Designing a minibinder against Gar1

The target is the H/ACA RNA-protein complex component Gar1 from Thermoplasmata.

Target sequence: MELLGIVEGITSEGHALVRCASVPELGSAVFDKDRNRIGSVKRILGPVDEPYASVSGEGVSGSLKGAKVYSGQGGNNGRNRGKGRKH

Starting binder sequence: SYKEMYKKYGSKKPARIGNFRILRALDEDGNPGHSLLYMDGDILLELVLFKSESRETKKEKIRNFLKKLKEKYGIKDIDDSIIDRILEKIDQ

In silico complex, binder last:
């Protein structure tokens, strides 16, 4: 797993707003430090040198404010997820 | 690619009006637009505005967003005169 960024806040609509160091990838699975799935990146906001990821999913909660969250591309073996789903 | 489109579209710095921030945004379907964020302490609300929406539609959405902040969240220091200021930043 790679560090996505730090959760700046949770919107009242239940989306985690994550301050990222680089432009995140839309659709990326997002995990907490314990590898629990939080959701996925649904929107990218702001300038390319100060990007935010808007993360939606069932794992988003107010307790995430200030926490580091991680992209699943580097940490989880999701490489055949699409193939496995299309059996 | 969406990243190349975002580098072009999202290069401008965010505009700020009081506790509001106006950020260029791109969703997972590739739709460009803005997020209007209201940030004050523990209160964080987002209004999604699409580039394809008319100015009139965006104006009504912003009016309803301000009404929600006032009525549901008790934010009392918002003057509706800022609606046109917000739209000017979005149109830039």
């Amino acid at each position: 797993m790679e560090l996505l960024g730090i959760v700046e806040g949770i919107t009242s609509e239940g989306h985690a707003l994550v301050r990222c160091a680089s432009v995140p990838e839309l659709g990326s699975a997002v995990f907490d430090k314990d590898r629990n799935r939080i959701g996925s990146v649904k929107r990218i906001l702001g300038p390319v040198d100060e990007p935010y990821a808007s993360v939606s999913g069932e794992g988003v909660s107010g307790s995430l404010k200030g926490a580091k969250v991680y992209s699943g591309q580097g940490g989880n073996n999701g490489r055949n997820r699409g193939k496995g789903r299309k059996h | 690619s969406y990243k190349e489109m975002y580098k072009k579209y999202g290069s401008k710095k965010p505009a700020r009006i009081g506790n509001f921030r106006i950020l260029r945004a791109l969703d997972e379907d590739g739709n460009p637009g803005h997020s209007l964020l209201y940030m004050d302490g523990d209160i964080l609300l987002e209004l999604v505005l699409f580039k394809s929406e008319s100015r009139e539609t965006k104006k009504e959405k912003i009016r309803n967003f301000l009404k929600k902040l006032k009525e549901k969240y008790g934010i009392k220091d918002i003057d509706d005169s800022i609606i046109d200021r917000i739209l000017e930043k979005i149109d830039q």

All structures and binding outcomes here are computed predictions, not measurements.

Problem: The starting binder is the first reference. How does it respond to S35I, in its third strand?

Solution: Predicted affinity falls sharply. Ser35 hydrogen-bonds to target Arg43; isoleucine can only pack against it. Binder Glu46 also loses its salt bridge to that arginine, suggesting that the larger, nonpolar side chain disturbs a polar cluster.

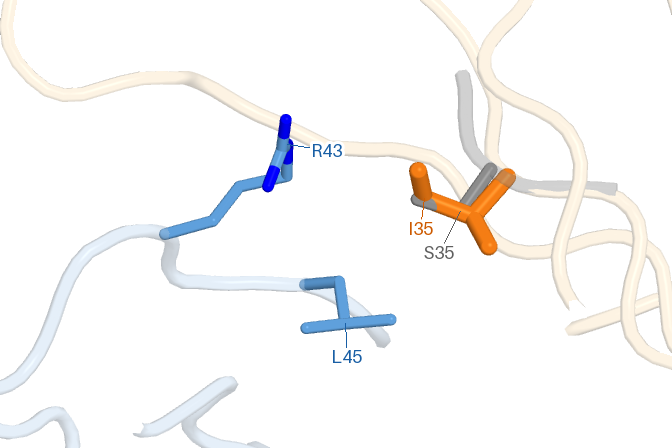
S35I beside target Arg43 and Leu45, with the old side chain gray, the new one orange and target residues blue. Only one of the repeated predictions is pictured each time, with dashes for its possible hydrogen bonds; a bond that most other predictions lack is treated as absent in the text.

Problem: What happens when Y6W and K7E, in the binder's first helix, are combined with D80E in its third?

Solution: Predicted affinity is essentially unchanged, and the reference stays. Trp6 trades tyrosine's hydrogen bonds to the backbone of target Leu45 and Gly46 for packing on them, perhaps an even exchange. Glu7 only grazes target Val48, where lysine packed, and position 80 has no lasting contact.

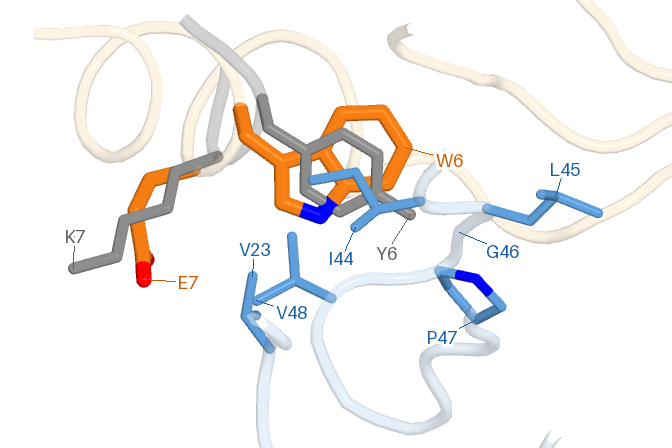
Y6W and K7E with target Val23 and Ile44 through Val48.

Problem: What does E46G do in the binder's fourth strand?

Solution: The mutant is predicted to bind much more weakly. Glycine cannot make Glu46's salt bridge to target Arg43, and binder Ser35 loses its hydrogen bond there too. The missing charge is a likely cause, though glycine may also loosen the strand.

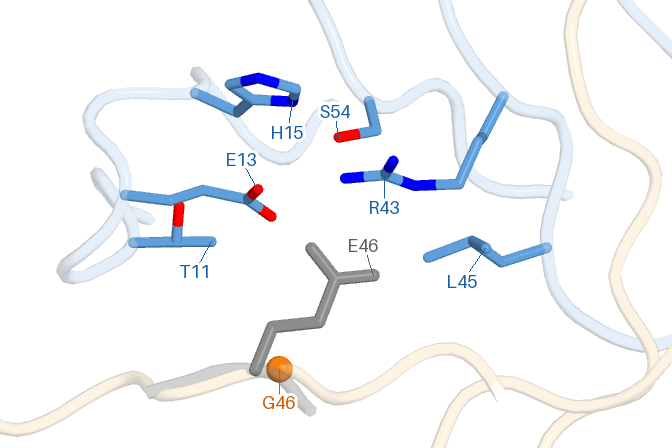
E46G with target Arg43 and nearby residues.

Problem: S35Y places an aromatic ring in the binder's third strand. What follows?

Solution: Predicted affinity falls a long way. Tyr35 still hydrogen-bonds to target Arg43 and packs on target Leu45, but two salt bridges disappear: binder Glu46 to Arg43, and binder Glu28 to target Lys42. As with isoleucine, bulk here seems to disrupt neighboring charge pairs.

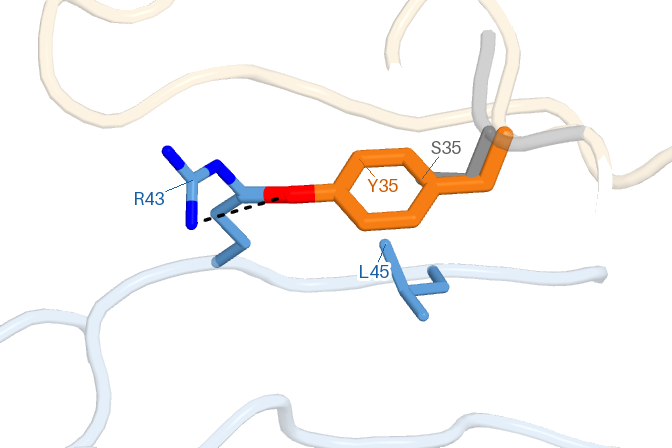
S35Y with target Arg43 and Leu45.

Problem: How does K7L, in the binder's first helix, compare with the reference?

Solution: Predicted affinity rises, and this mutant becomes the reference. Both side chains pack on target Val48, so no new contact explains the gain. Leucine may simply suit that nonpolar surface better than charged lysine does.

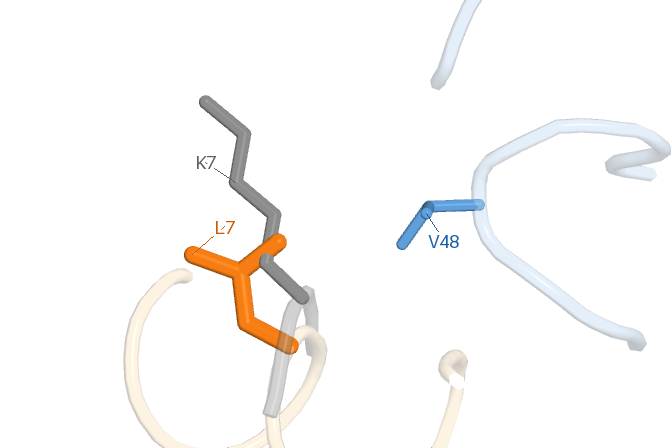
K7L with target Val48.

Problem: A mutant combines E28M, in a binder loop, with L44Y and E46V in the fourth strand. How does it fare?

Solution: Predicted affinity falls steeply, and the binder cannot be placed reliably. The mutations remove the acids paired with target Lys42 and Arg43 and enlarge the residue lying against target Gly9, Thr11 and Leu17. Any of these could contribute.

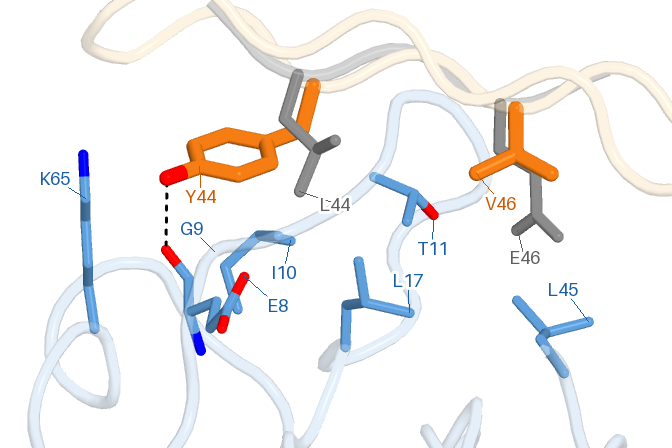
L44Y and E46V with target Glu8 through Thr11, Leu17, Leu45 and Lys65.

Problem: What comes of P14Y and E28D, in binder loops, together with L26N in the second strand?

Solution: Much weaker binding is predicted. Tyr14 still packs on target Pro47, and Asp28 keeps the salt bridge to target Lys42. Asn26 retains the backbone hydrogen bond to target Ile44 but no longer packs on target Leu26. That loss may matter, although this mutant does not isolate it.

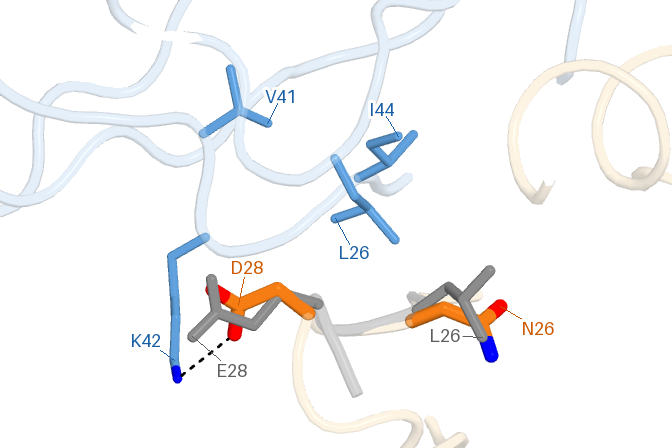
E28D and L26N with target Leu26, Val41, Lys42 and Ile44.

Problem: How does the binder respond to E28K in a loop, S35M in the third strand and E46R in the fourth?

Solution: There is a large fall in predicted affinity, with no trustworthy model of the complex. Positive charges replace the acidic partners of target Lys42 and Arg43, so repulsion is plausible. Methionine also adds bulk at binder position 35, and the effects cannot be separated.

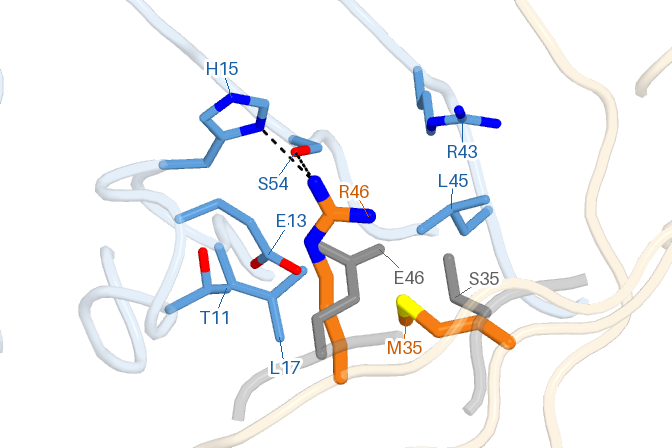
E46R and S35M with target Arg43, Leu45 and their surroundings.

Problem: What if Y6W and L7Q, in the binder's first helix, accompany E46M in its fourth strand?

Solution: This mutant is predicted to bind far more weakly. Trp6 packs broadly but loses the hydrogen bond to target Gly46, and Gln7 still meets target Val48. Met46 keeps contact with target Thr11 but cannot pair with Arg43. Given the E46G result, that lost salt bridge is a reasonable suspect.

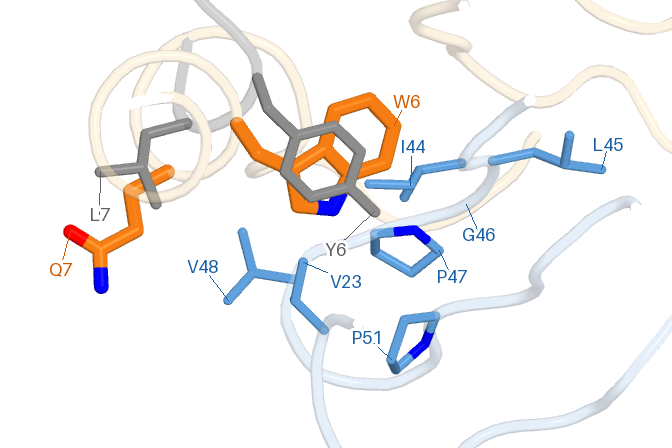
Y6W and L7Q with target Val23, Ile44 through Val48, and Pro51.

Problem: What is the effect of L26Q alone, in the binder's second strand?

Solution: Predicted affinity falls. Like asparagine, glutamine preserves the backbone hydrogen bond to target Ile44 but gives up packing on target Leu26. The binder's first helix gains contacts with target Val23, yet these apparently cannot make up for a polar side chain here.

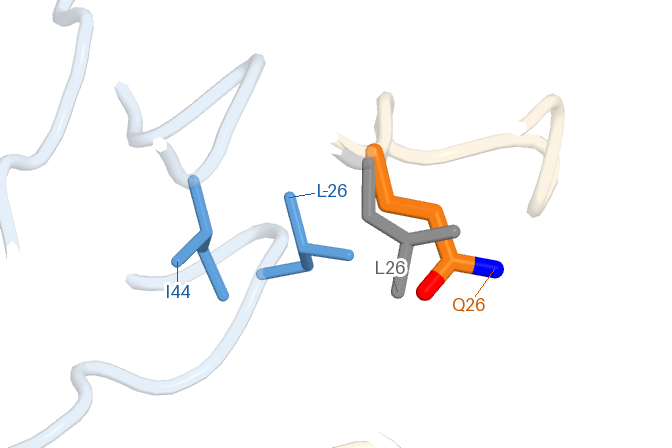
L26Q with target Leu26 and Ile44.

Problem: Where does D42W, in a binder loop, leave predicted affinity?

Solution: It falls. Asp42 forms a salt bridge with target Lys65, whereas tryptophan finds no stable partner. Binder Tyr2 and Tyr6 also lose some packing. A large ring seems a poor substitute for a matching charge.

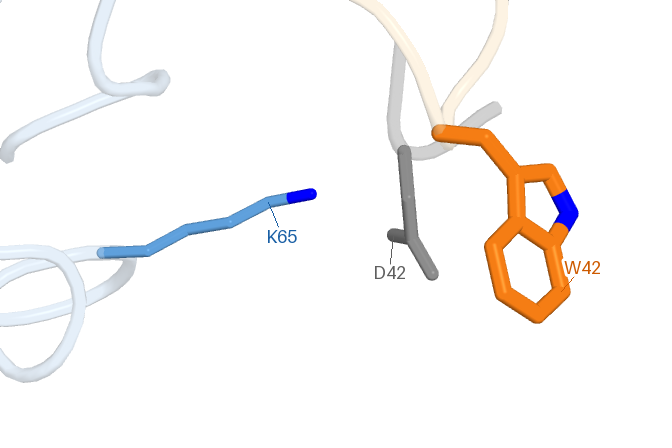
D42W with target Lys65.

Problem: How does L44P, in the binder's fourth strand, perform?

Solution: The mutant is predicted to bind more weakly. Proline keeps leucine's packing on target Gly9 and Leu17 and the backbone hydrogen bond with Ser12, but loses Thr11. Distant contacts with target Leu26 and Gly46 also go, so the rigid ring may alter how the binder sits.

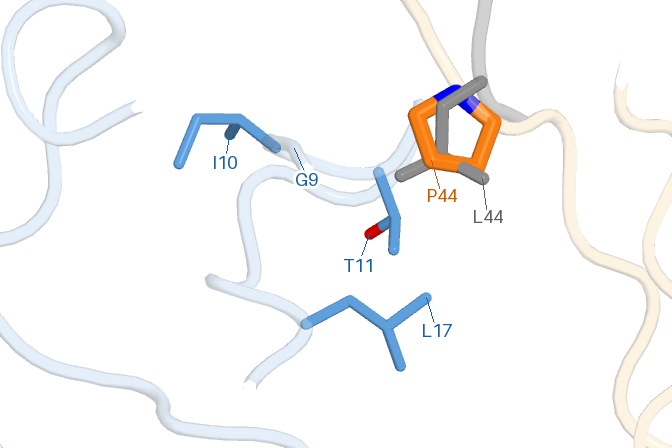
L44P with target Gly9, Ile10, Thr11 and Leu17.

Problem: A mutant carries Y2L in the binder's first helix, A25T in its second strand and D84E in its third helix. What results?

Solution: Tighter binding is predicted, and all three mutations enter the reference. Leu2 packs on target Leu26 as tyrosine did, and position 84 has no lasting contact. Thr25 keeps alanine's packing on target Leu45 while adding hydrogen bonds to target Arg43 and the Ile44 backbone. The first helix also gains contacts with target Val23 and Leu45. Threonine offers an appealing explanation, but no mutation can be credited alone.

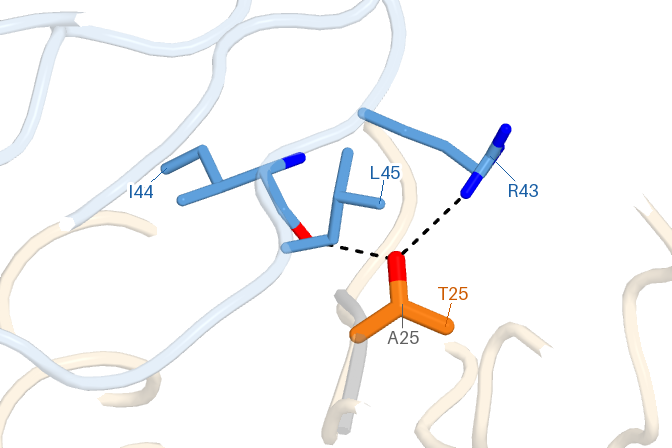
A25T with target Arg43, Ile44 and Leu45.

Problem: What does T25Y do in the binder's second strand?

Solution: Predicted affinity falls substantially. Tyrosine packs on target Arg43 and Leu45 but loses both of threonine's hydrogen bonds, and binder Ser35 loses its bond to Arg43. The site appears to need a small residue.

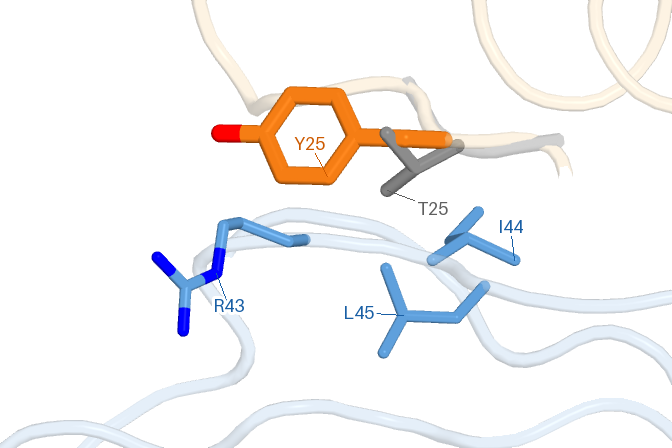
T25Y with target Arg43, Ile44 and Leu45.

Problem: F50Y adds a hydroxyl in the binder's fourth strand. What is the effect?

Solution: Predicted affinity holds about steady, so the reference is kept. Phe50 has no persistent target contact and Tyr50 only brushes target Arg43, probably too little to matter.

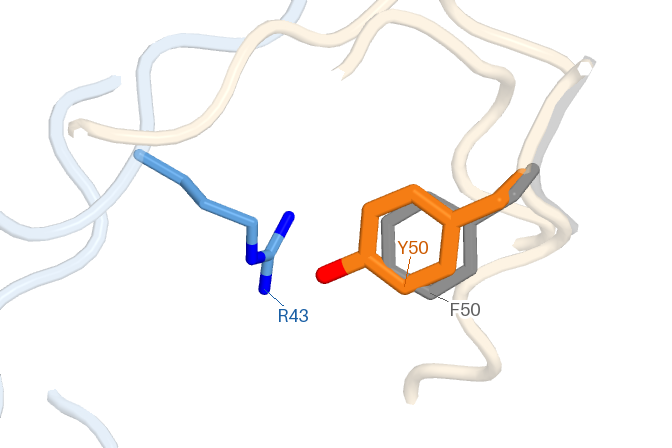
F50Y with target Arg43.

Problem: How does Y6W, in the binder's first helix, fare alongside the loop mutations P14S and G41K?

Solution: Predicted affinity falls heavily. The binder shifts, and Trp6 keeps only target Val23 and Ile44 of tyrosine's partners. Ser14 loses proline's packing on target Pro47, while position 41 still has no stable contact. Binder Arg24 and Thr25 lose hydrogen bonds to target Gly46 and Arg43. Since an earlier mutant tolerated Trp6, it cannot be singled out.

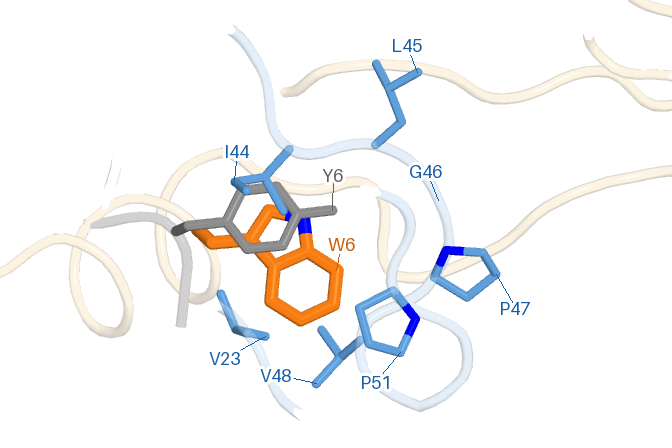
Y6W with target Val23, Ile44 through Val48, and Pro51.

Problem: What happens with Y6R alone, in the binder's first helix?

Solution: Weaker binding is predicted. Tyr6 packs on target Val23, Ile44, Leu45 and Val48 and hydrogen-bonds to the Gly46 backbone. Arginine retains only Val48, and binder Leu2 and Lys3 lose contacts too. A flexible, charged chain probably covers this nonpolar patch less well than a ring.

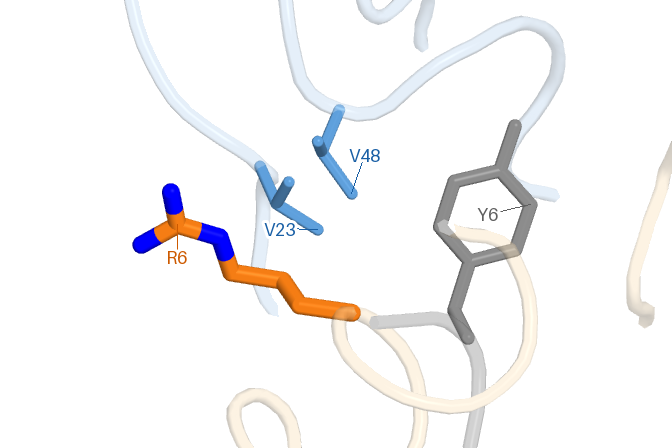
Y6R with target Val23 and Val48, the old binder laid onto the new pose.

Problem: How does S11K, in the loop after the binder's first helix, compare with the reference?

Solution: The mutant is predicted to bind more tightly and becomes the reference. Ser11 skims target Pro47 and Val48, and lysine skims only Val48. Binder Ser35 trades its hydrogen bond to target Arg43 for packing on target Leu45, and binder Leu7 leaves Val48. These contacts do not explain the gain.

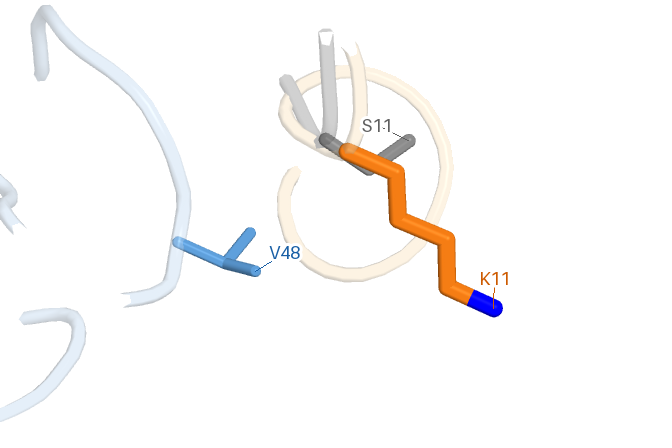
S11K with target Val48.

That reference is the best design overall. It carries Y2L, K7L, S11K, A25T and D84E, and is predicted to bind much more tightly than the starting binder, with a confidently modelled interface.

Final binder sequence: SLKEMYLKYGKKKPARIGNFRILRTLDEDGNPGHSLLYMDGDILLELVLFKSESRETKKEKIRNFLKKLKEKYGIKDIDDSIIERILEKIDQ

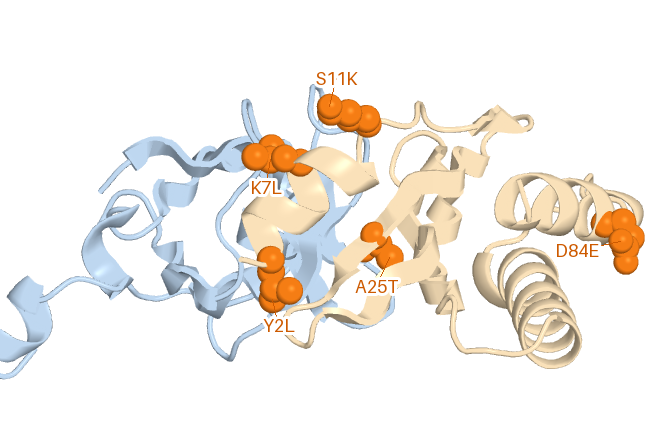
The final complex, with the target pale blue, the binder pale orange and side chains that differ from the start as orange spheres.

The predictions favor a binder that follows the target from Lys42 to Val48, with backbone hydrogen bonds from binder Gly10, Arg24, Leu26 and Glu28. They favor acids at binder positions 46, 42 and, less directly tested, 28, facing target Arg43, Lys65 and Lys42. Near Arg43, binder positions 25 and 35 do best with small hydroxyl-bearing residues, threonine and serine.

The nonpolar surfaces favor an aromatic ring at binder position 6, over target Val23, Ile44, Leu45 and Val48. Leucine is preferred at binder position 7 beside that patch, at 26 near target Leu26, and at 44 against target Gly9, Thr11 and Leu17. Lysine is favored at binder position 11, for unclear reasons. In the binder, the predictions argue against removing or reversing the paired acids, adding bulk at 25 or 35, and placing a polar side chain at 26, arginine at 6 or proline at 44.